The target is bacteriophage lambda head decoration protein D, from Hyphomicrobiales.

Target sequence: MSLGRQNALQVIHYLRIKVNFNDAGIASGVGKQWLPKGALILGTDVYIGAVFNAATTNVLLVGTVGDANNLIVAAGDVDETAVALTKGIKPTGAALGPLAAPKQVQVTYTQTGTAATAGTATIVIAYVPDNDQ

Starting minibinder: SPNPSPAELRQLIRFFQDHIRRLQRRIREYRQEGGDDGEVQAEIAEDQRKIRRIRRLIRLARAML

Computed backbone of the complex, before any changes:
Amino acid sequence: MSLGRQNALQVIHYLRIKVNFNDAGIASGVGKQWLPKGALILGTDVYIGAVFNAATTNVLLVGTVGDANNLIVAAGDVDETAVALTKGIKPTGAALGPLAAPKQVQVTYTQTGTAATAGTATIVIAYVPDNDQ
Amino acid sequence: SPNPSPAELRQLIRFFQDHIRRLQRRIREYRQEGGDDGEVQAEIAEDQRKIRRIRRLIRLARAML
């Protein structure tokens, strides 16, 4: 009888990140939690909790420091001007497939027109780590 | 100030255009892999919707120039 029968369940890991329209440095990008080397991003969910209300454009971007700032969440992936949950946003470029290195998630909010006075988002990145020993 | 300069607006528009090209490439790849599959068609439609949103953002940004 095998005493070492392992529960082979792979647990999906989540990064949960909250940002506000006026977080210091968010126009240039704010560094958040880290994804480990080899992480495979399964998808990203974005909950807009308060609409981003700059008068002309409101764009929330998610990437990793050192890469393009939009490889996890890009323009057009969410409507930043409506309270809603968008699920299953697919990564692109260097964020597609297992990560080549540990990467810090970076969130950028770009606005045009009369400046925003509101905006909140919760970003949930689902990934599996590289557990293949 | 959160309002970008004209040069920054033009850079933003190029950034949006680059992402449209990335989505258009992904749509072509989807069509090559199995364009008749219902799940693949749903992925194509989603990327087309994203492209429409980005085109709206480009129009709005151009109106600021």

All structures and binding outcomes here were predicted from models of the target–binder complex, not measured.

In trial 1, binding after H19N was predicted to be far better than that of the starting design. His19, in the binder's first helix, had rested against target Ala74, whereas Asn19 hydrogen-bonded to the backbone of target Ala75. A compact amide probably suited the exposed backbone of this loop. Binder Ile54 also gained packing on target Gly76, and H19N was carried forward.

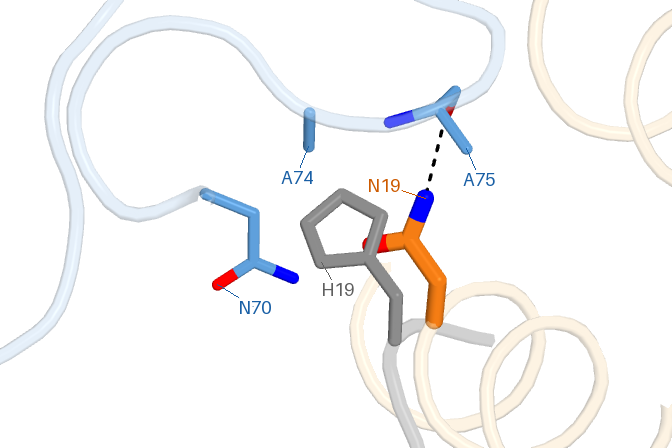
H19N beside target Asn70, Ala74 and Ala75, with the old side chain in gray, the new one in orange and target residues in blue. Dashes in these pictures mark polar contacts in a single prediction; only those that persist from model to model count as bonds in the text.

Versus the best design so far, I54S/A61L in trial 2 was predicted to bind far worse. In the binder's second helix, Ile54 had covered target Ala75 and Gly76, while Ala61 only grazed target Thr57. The variant could not be placed reliably on the target, so its contacts were unknown. Both mutations were dropped.

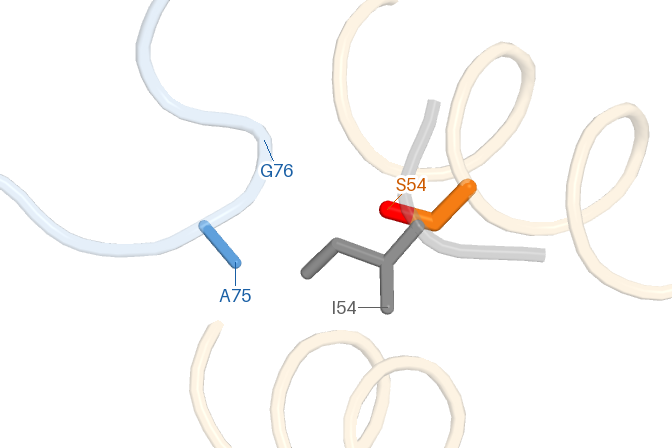
I54S near target Ala75 and Gly76.

Trial 3, S1M/R53N/L57A, gave a far worse predicted binder, with no dependable binding arrangement. Binder Ser1 had touched target Ala115, Arg53 had hydrogen-bonded to the target's Gly76 backbone, and Leu57 had lain against target Thr57 and Val59. Shortening the two helical side chains may have removed both polar and nonpolar support, though no single mutation could be blamed. None was kept.

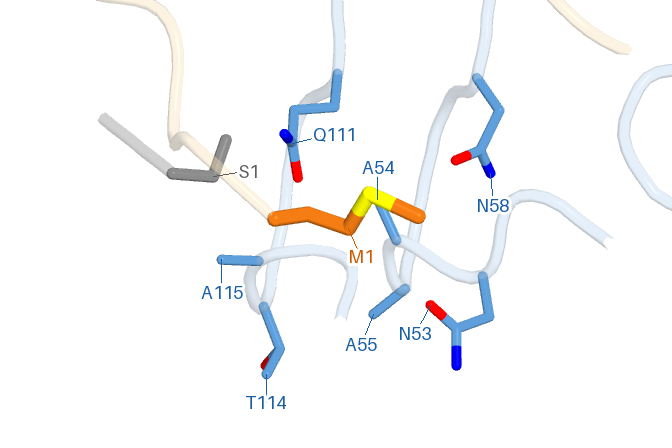
S1M near target Gln111, Thr114 and Ala115, with the variant laid onto the earlier design's pose.

The N19I/K50N/I54F mutations of trial 4 were predicted to compromise affinity severely and were discarded. Isoleucine could not supply Asn19's side-chain hydrogen bond, and asparagine lacked the charge behind Lys50's salt bridge to target Asp77. The binder settled in a different position, with Ile19 on target Leu40, Asn50 on target Pro98 and Phe54 on both. Losing those polar anchors may have freed it to move.

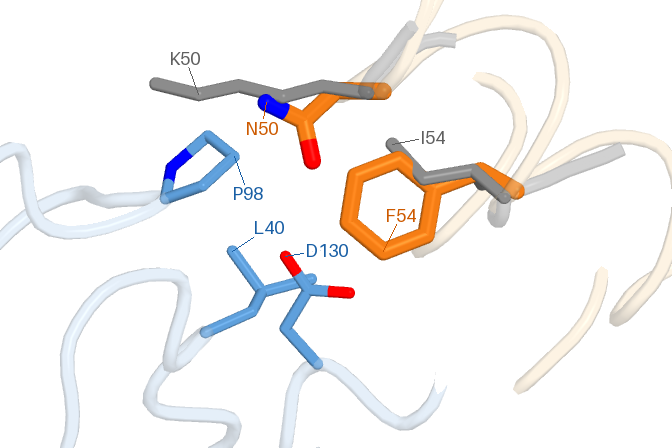
K50N and I54F near target Leu40, Pro98 and Asp130, with the previous binder laid onto the new pose.

In trial 5, binding after I54S alone was predicted to be far worse than that of the best design so far, and the modeled placement was unreliable. In this background the binder apparently depended on Ile54's nonpolar cover over target Ala75 and Gly76, which a small, polar serine would struggle to replace. Ile54 stayed.

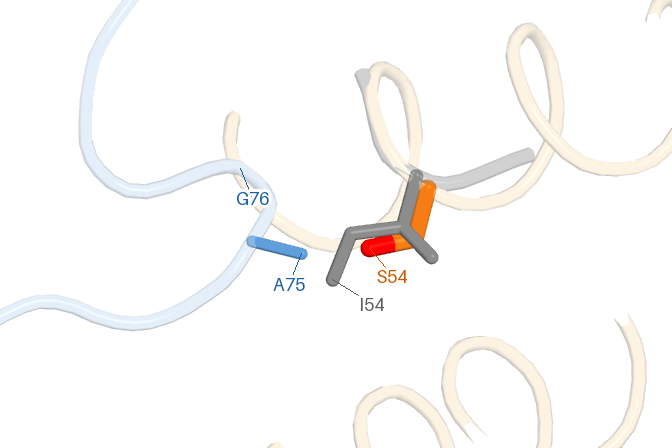
I54S beside target Ala75 and Gly76, with the variant laid onto the earlier design's pose.

Versus the best design so far, M64E in trial 6 was predicted to bind far worse. Met64, near the binder's C-terminus, had rested on target Thr56 and Thr112. Glu64 stayed against Thr56 and hydrogen-bonded to it, but lost Thr112. In this background the new bond may not have repaid the lost packing and the cost of bringing a charge into the interface. The mutation was not kept.

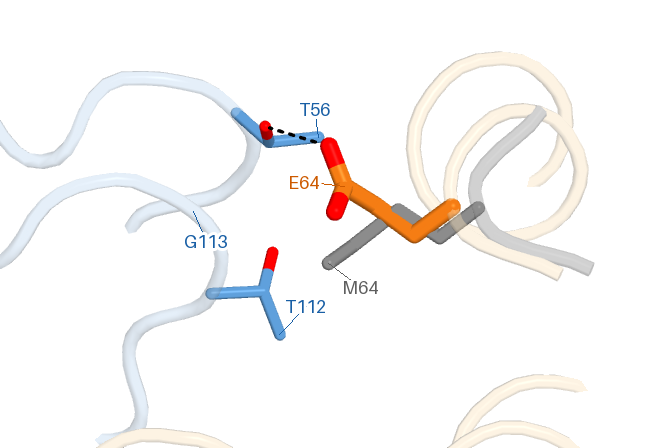
M64E with target Thr56, Thr112 and Gly113.

Trial 7, N19R/Y30W/L60V, produced a far worse predicted binder that could not be positioned with confidence. It replaced the binder residues that had hydrogen-bonded to target Ala75 (Asn19) and Lys90 (Tyr30), and shortened Leu60, which had touched target Thr56. Arginine may have been too long for the backbone bond, but the effects could not be separated, and the set was dropped.

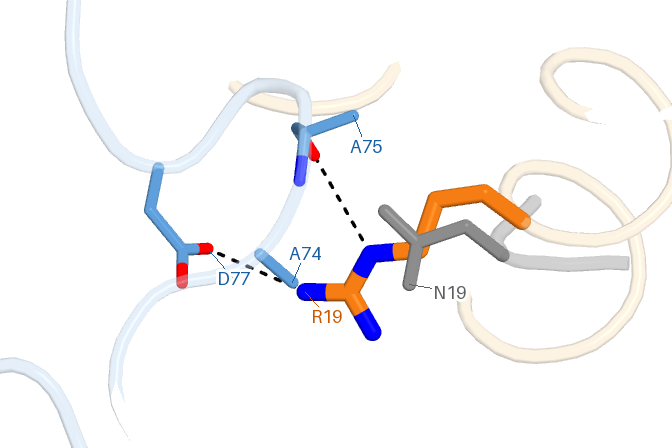
N19R near target Ala74, Ala75 and Asp77.

The N19M/R22D/E43W mutations of trial 8 were predicted to weaken affinity greatly, leaving no credible arrangement of the complex. Methionine lacked Asn19's amide, aspartate reversed the charge of Arg22, which had leaned on target Thr92, and tryptophan could not reproduce Glu43's salt bridge to target Lys90. Any of these could have contributed, and all were discarded.

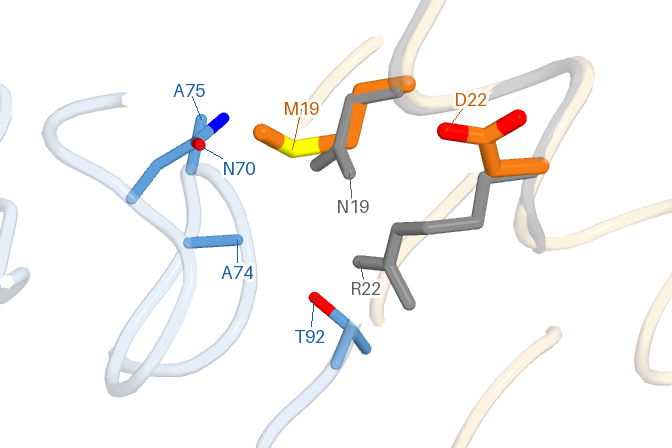
N19M and R22D near target Asn70, Ala74, Ala75 and Thr92, with the variant laid onto the earlier design's pose.

In trial 9, binding after E8K/F15L/I54S was predicted to be better than that of the best design so far, and all three were carried forward. Binder Glu8 had had no consistent partner, whereas Lys8 hydrogen-bonded to the backbone of target Ala27. Phe15 had packed against target Leu61 and Asn70, but Leu15 only brushed that patch, as Ser54 did Ala75 and Gly76. Binder Phe16 extended onto target Gly76 and Asn3 bonded to the target's Gly113 backbone, while the salt bridges from Glu43 and Lys50 disappeared.

Since I54S alone had been harmful, its effect evidently depended on the accompanying mutations. The binder may have reseated slightly, letting Phe16 take over some of Ile54's role.

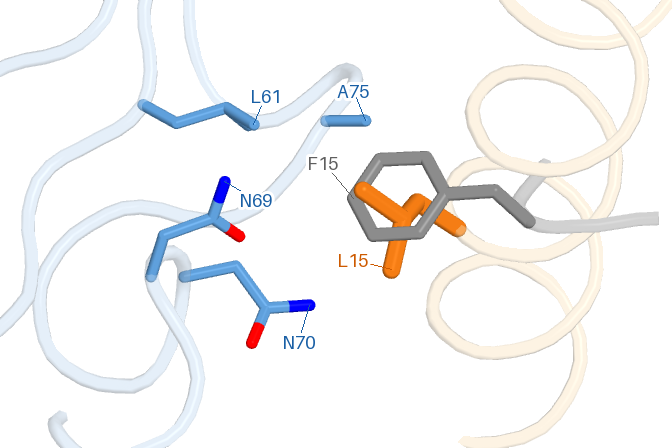
F15L with target Leu61, Asn69, Asn70 and Ala75.

Versus the best design so far, L15M/F16V/R22K in trial 10 was predicted to bind far worse and was set aside. Binder Met15, like leucine, made only glancing contact. Phe16 had spanned target Val59, Ala75 and Gly76, but Val16 scarcely reached Ala75. Lys22 hydrogen-bonded to target Thr92 yet lost the salt bridge Arg22 had made with target Asp77. The missing ring and bridge were plausible causes, and the return of binder Glu43's bridge to target Lys90 did not compensate.

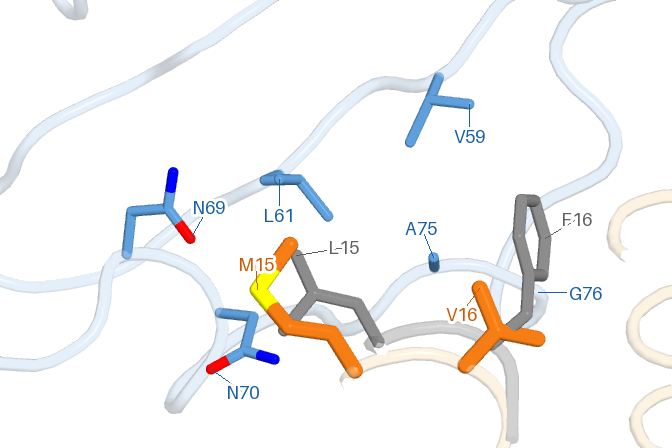
L15M and F16V with target Val59, Leu61, Asn70, Ala75 and Gly76.

Trial 11, A61L/M64E, gave a better predicted binder, and both mutations were carried forward. Ala61 had made no lasting contact, whereas binder Leu61 reached target Thr57, as Leu60 now did too. Glu64 kept methionine's contact with target Thr56 but not Thr112, and binder Pro4 and Leu12 gained packing on target Thr110. Each mutation had appeared in an earlier losing variant. Added cover over Thr57 may have made glutamate tolerable, but the background had also changed, so neither earned sole credit.

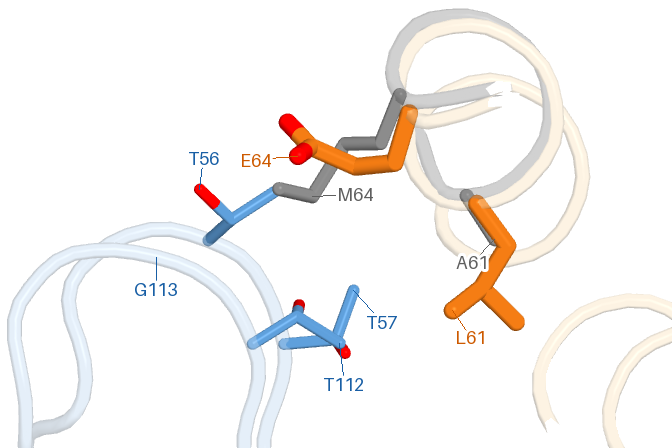
M64E and A61L with target Thr56, Thr57, Thr112 and Gly113.

The K8E/L15D/N19L mutations of trial 12 were predicted to reduce affinity sharply and were not retained. Binder Lys8 had by now settled against target Thr110, while Glu8 found no stable partner. Asp15 gained a hydrogen bond to target Asn70. Leu19 merely rested on target Gly76, giving up Asn19's hydrogen bonds to the Ala75 backbone and Asp77. Binder Arg22's salt bridge and Asn3's backbone bond vanished too, suggesting that the polar network had loosened broadly.

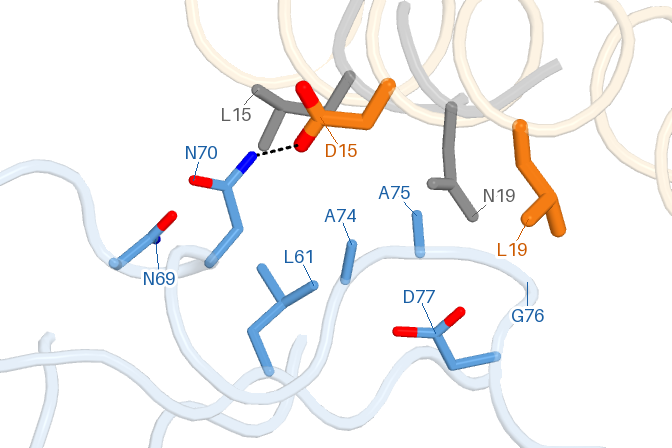
N19L and L15D with target Asn70, Ala74, Ala75, Gly76 and Asp77.

In trial 13, binding after L15D/S54I was predicted to be far worse than that of the best design so far. Restored binder Ile54 packed on target Ala75, but Asp15 only skimmed target Asn70, and binder Asn3, Pro4 and Asn19 lost packing. A carboxylate beside target Leu61 may have been costly, or isoleucine may no longer have suited this background. Both mutations were dropped.

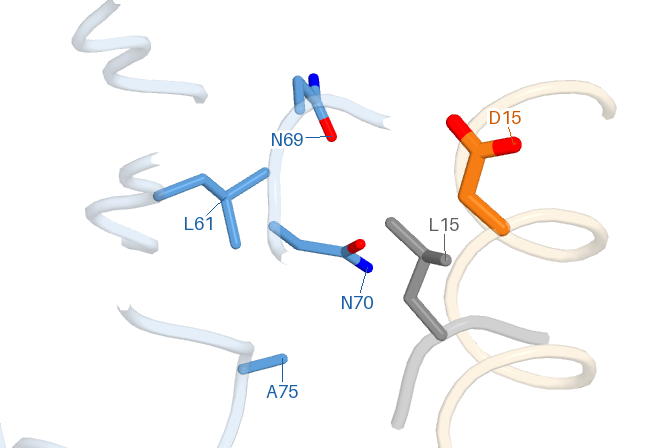
L15D near target Leu61, Asn69, Asn70 and Ala75.

Versus the best design so far, L61F in trial 14 was predicted to bind worse. The binder's new ring kept leucine's contact with target Thr57 and added Val59, but binder Glu64 came away from target Thr56. The extra bulk may have displaced the end of the helix, so leucine stayed.

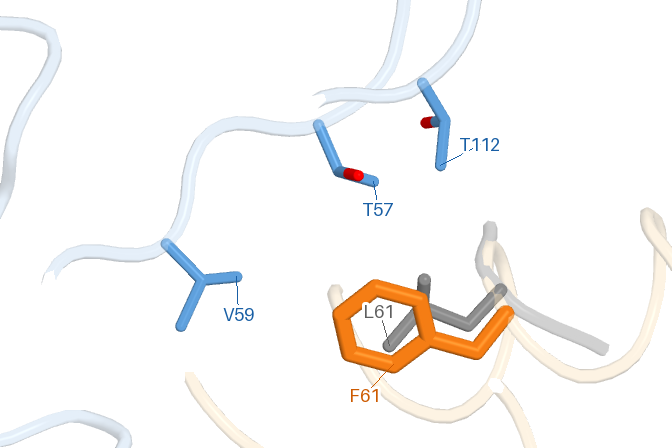
L61F with target Thr57, Val59 and Thr112.

Trial 15, K50R, brought essentially no change in predicted binding. Binder Lys50 had lain against target Asp77, and Arg50 hydrogen-bonded to that residue's backbone instead. Either long, basic side chain seemed acceptable beside this acidic loop, and lysine was retained.

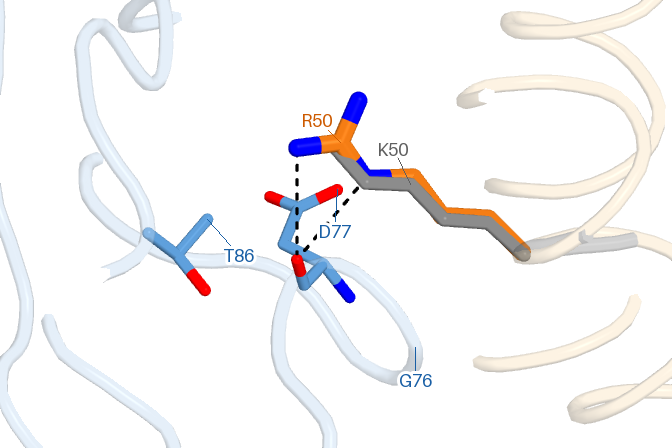
K50R with target Gly76, Asp77 and Thr86.

The P4L/L15V/F16Y mutations of trial 16 were predicted to compromise affinity severely, with no trustworthy placement on the target. Binder Pro4 had packed on target Thr110 and Thr112, Leu15 had made only light contact, and Phe16 had covered target Val59, Ala75 and Gly76. Losing proline's rigidity or burying tyrosine's hydroxyl could have been responsible, but neither was tested alone. None was kept.

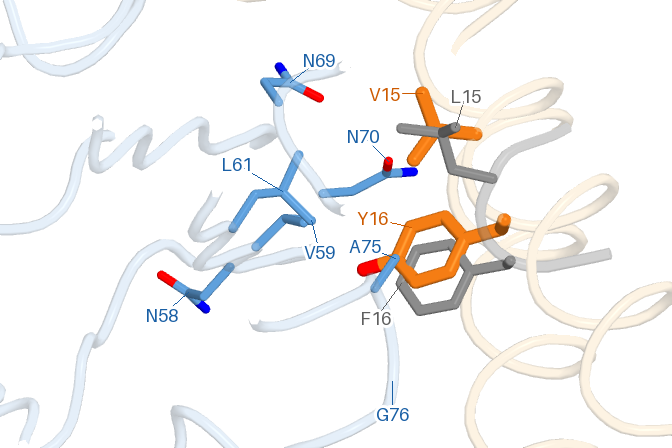
F16Y and L15V near target Val59, Leu61, Asn70, Ala75 and Gly76.

The best design overall came from trial 11 and carried E8K/F15L/H19N/I54S/A61L/M64E. Its interface was modeled with confidence, and it was predicted to bind far better than the starting design.

Final sequence: SPNPSPAKLRQLIRLFQDNIRRLQRRIREYRQEGGDDGEVQAEIAEDQRKIRRSRRLIRLLRAEL

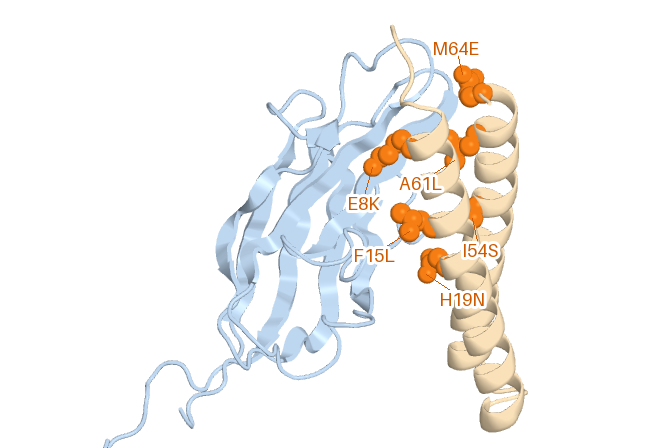
The whole final complex, with the target in pale blue, the binder in pale orange and side chains that differ from the start as orange spheres.

The predictions favored a binder that met the target's Ala74–Glu80 loop with polar groups and covered the adjoining strands with mostly nonpolar ones. The clearest evidence was for a small amide at binder position 19, bonding to target Ala75 and Asp77. Basic side chains complemented the loop: Arg22 paired with Asp77, Arg53 paired with Asp79 and Glu80, and position 50 accepted lysine or arginine.

For packing, the favored binder had Phe16 over target Val59, Ala75 and Gly76, and leucines at 60 and 61 on target Thr57. Its Pro4, Lys8 and Leu12 lay on target Thr110, while Asn3 bonded to the target's Gly113 backbone. Binder Ser54 and Glu64 were favored only in combination with other mutations, since each was harmful alone in an earlier background.

The predictions argued against phenylalanine at binder position 61. Less directly, because the mutations came in groups, they also disfavored large or nonpolar replacements for Asn19, valine or tyrosine at 16, and aspartate at 15.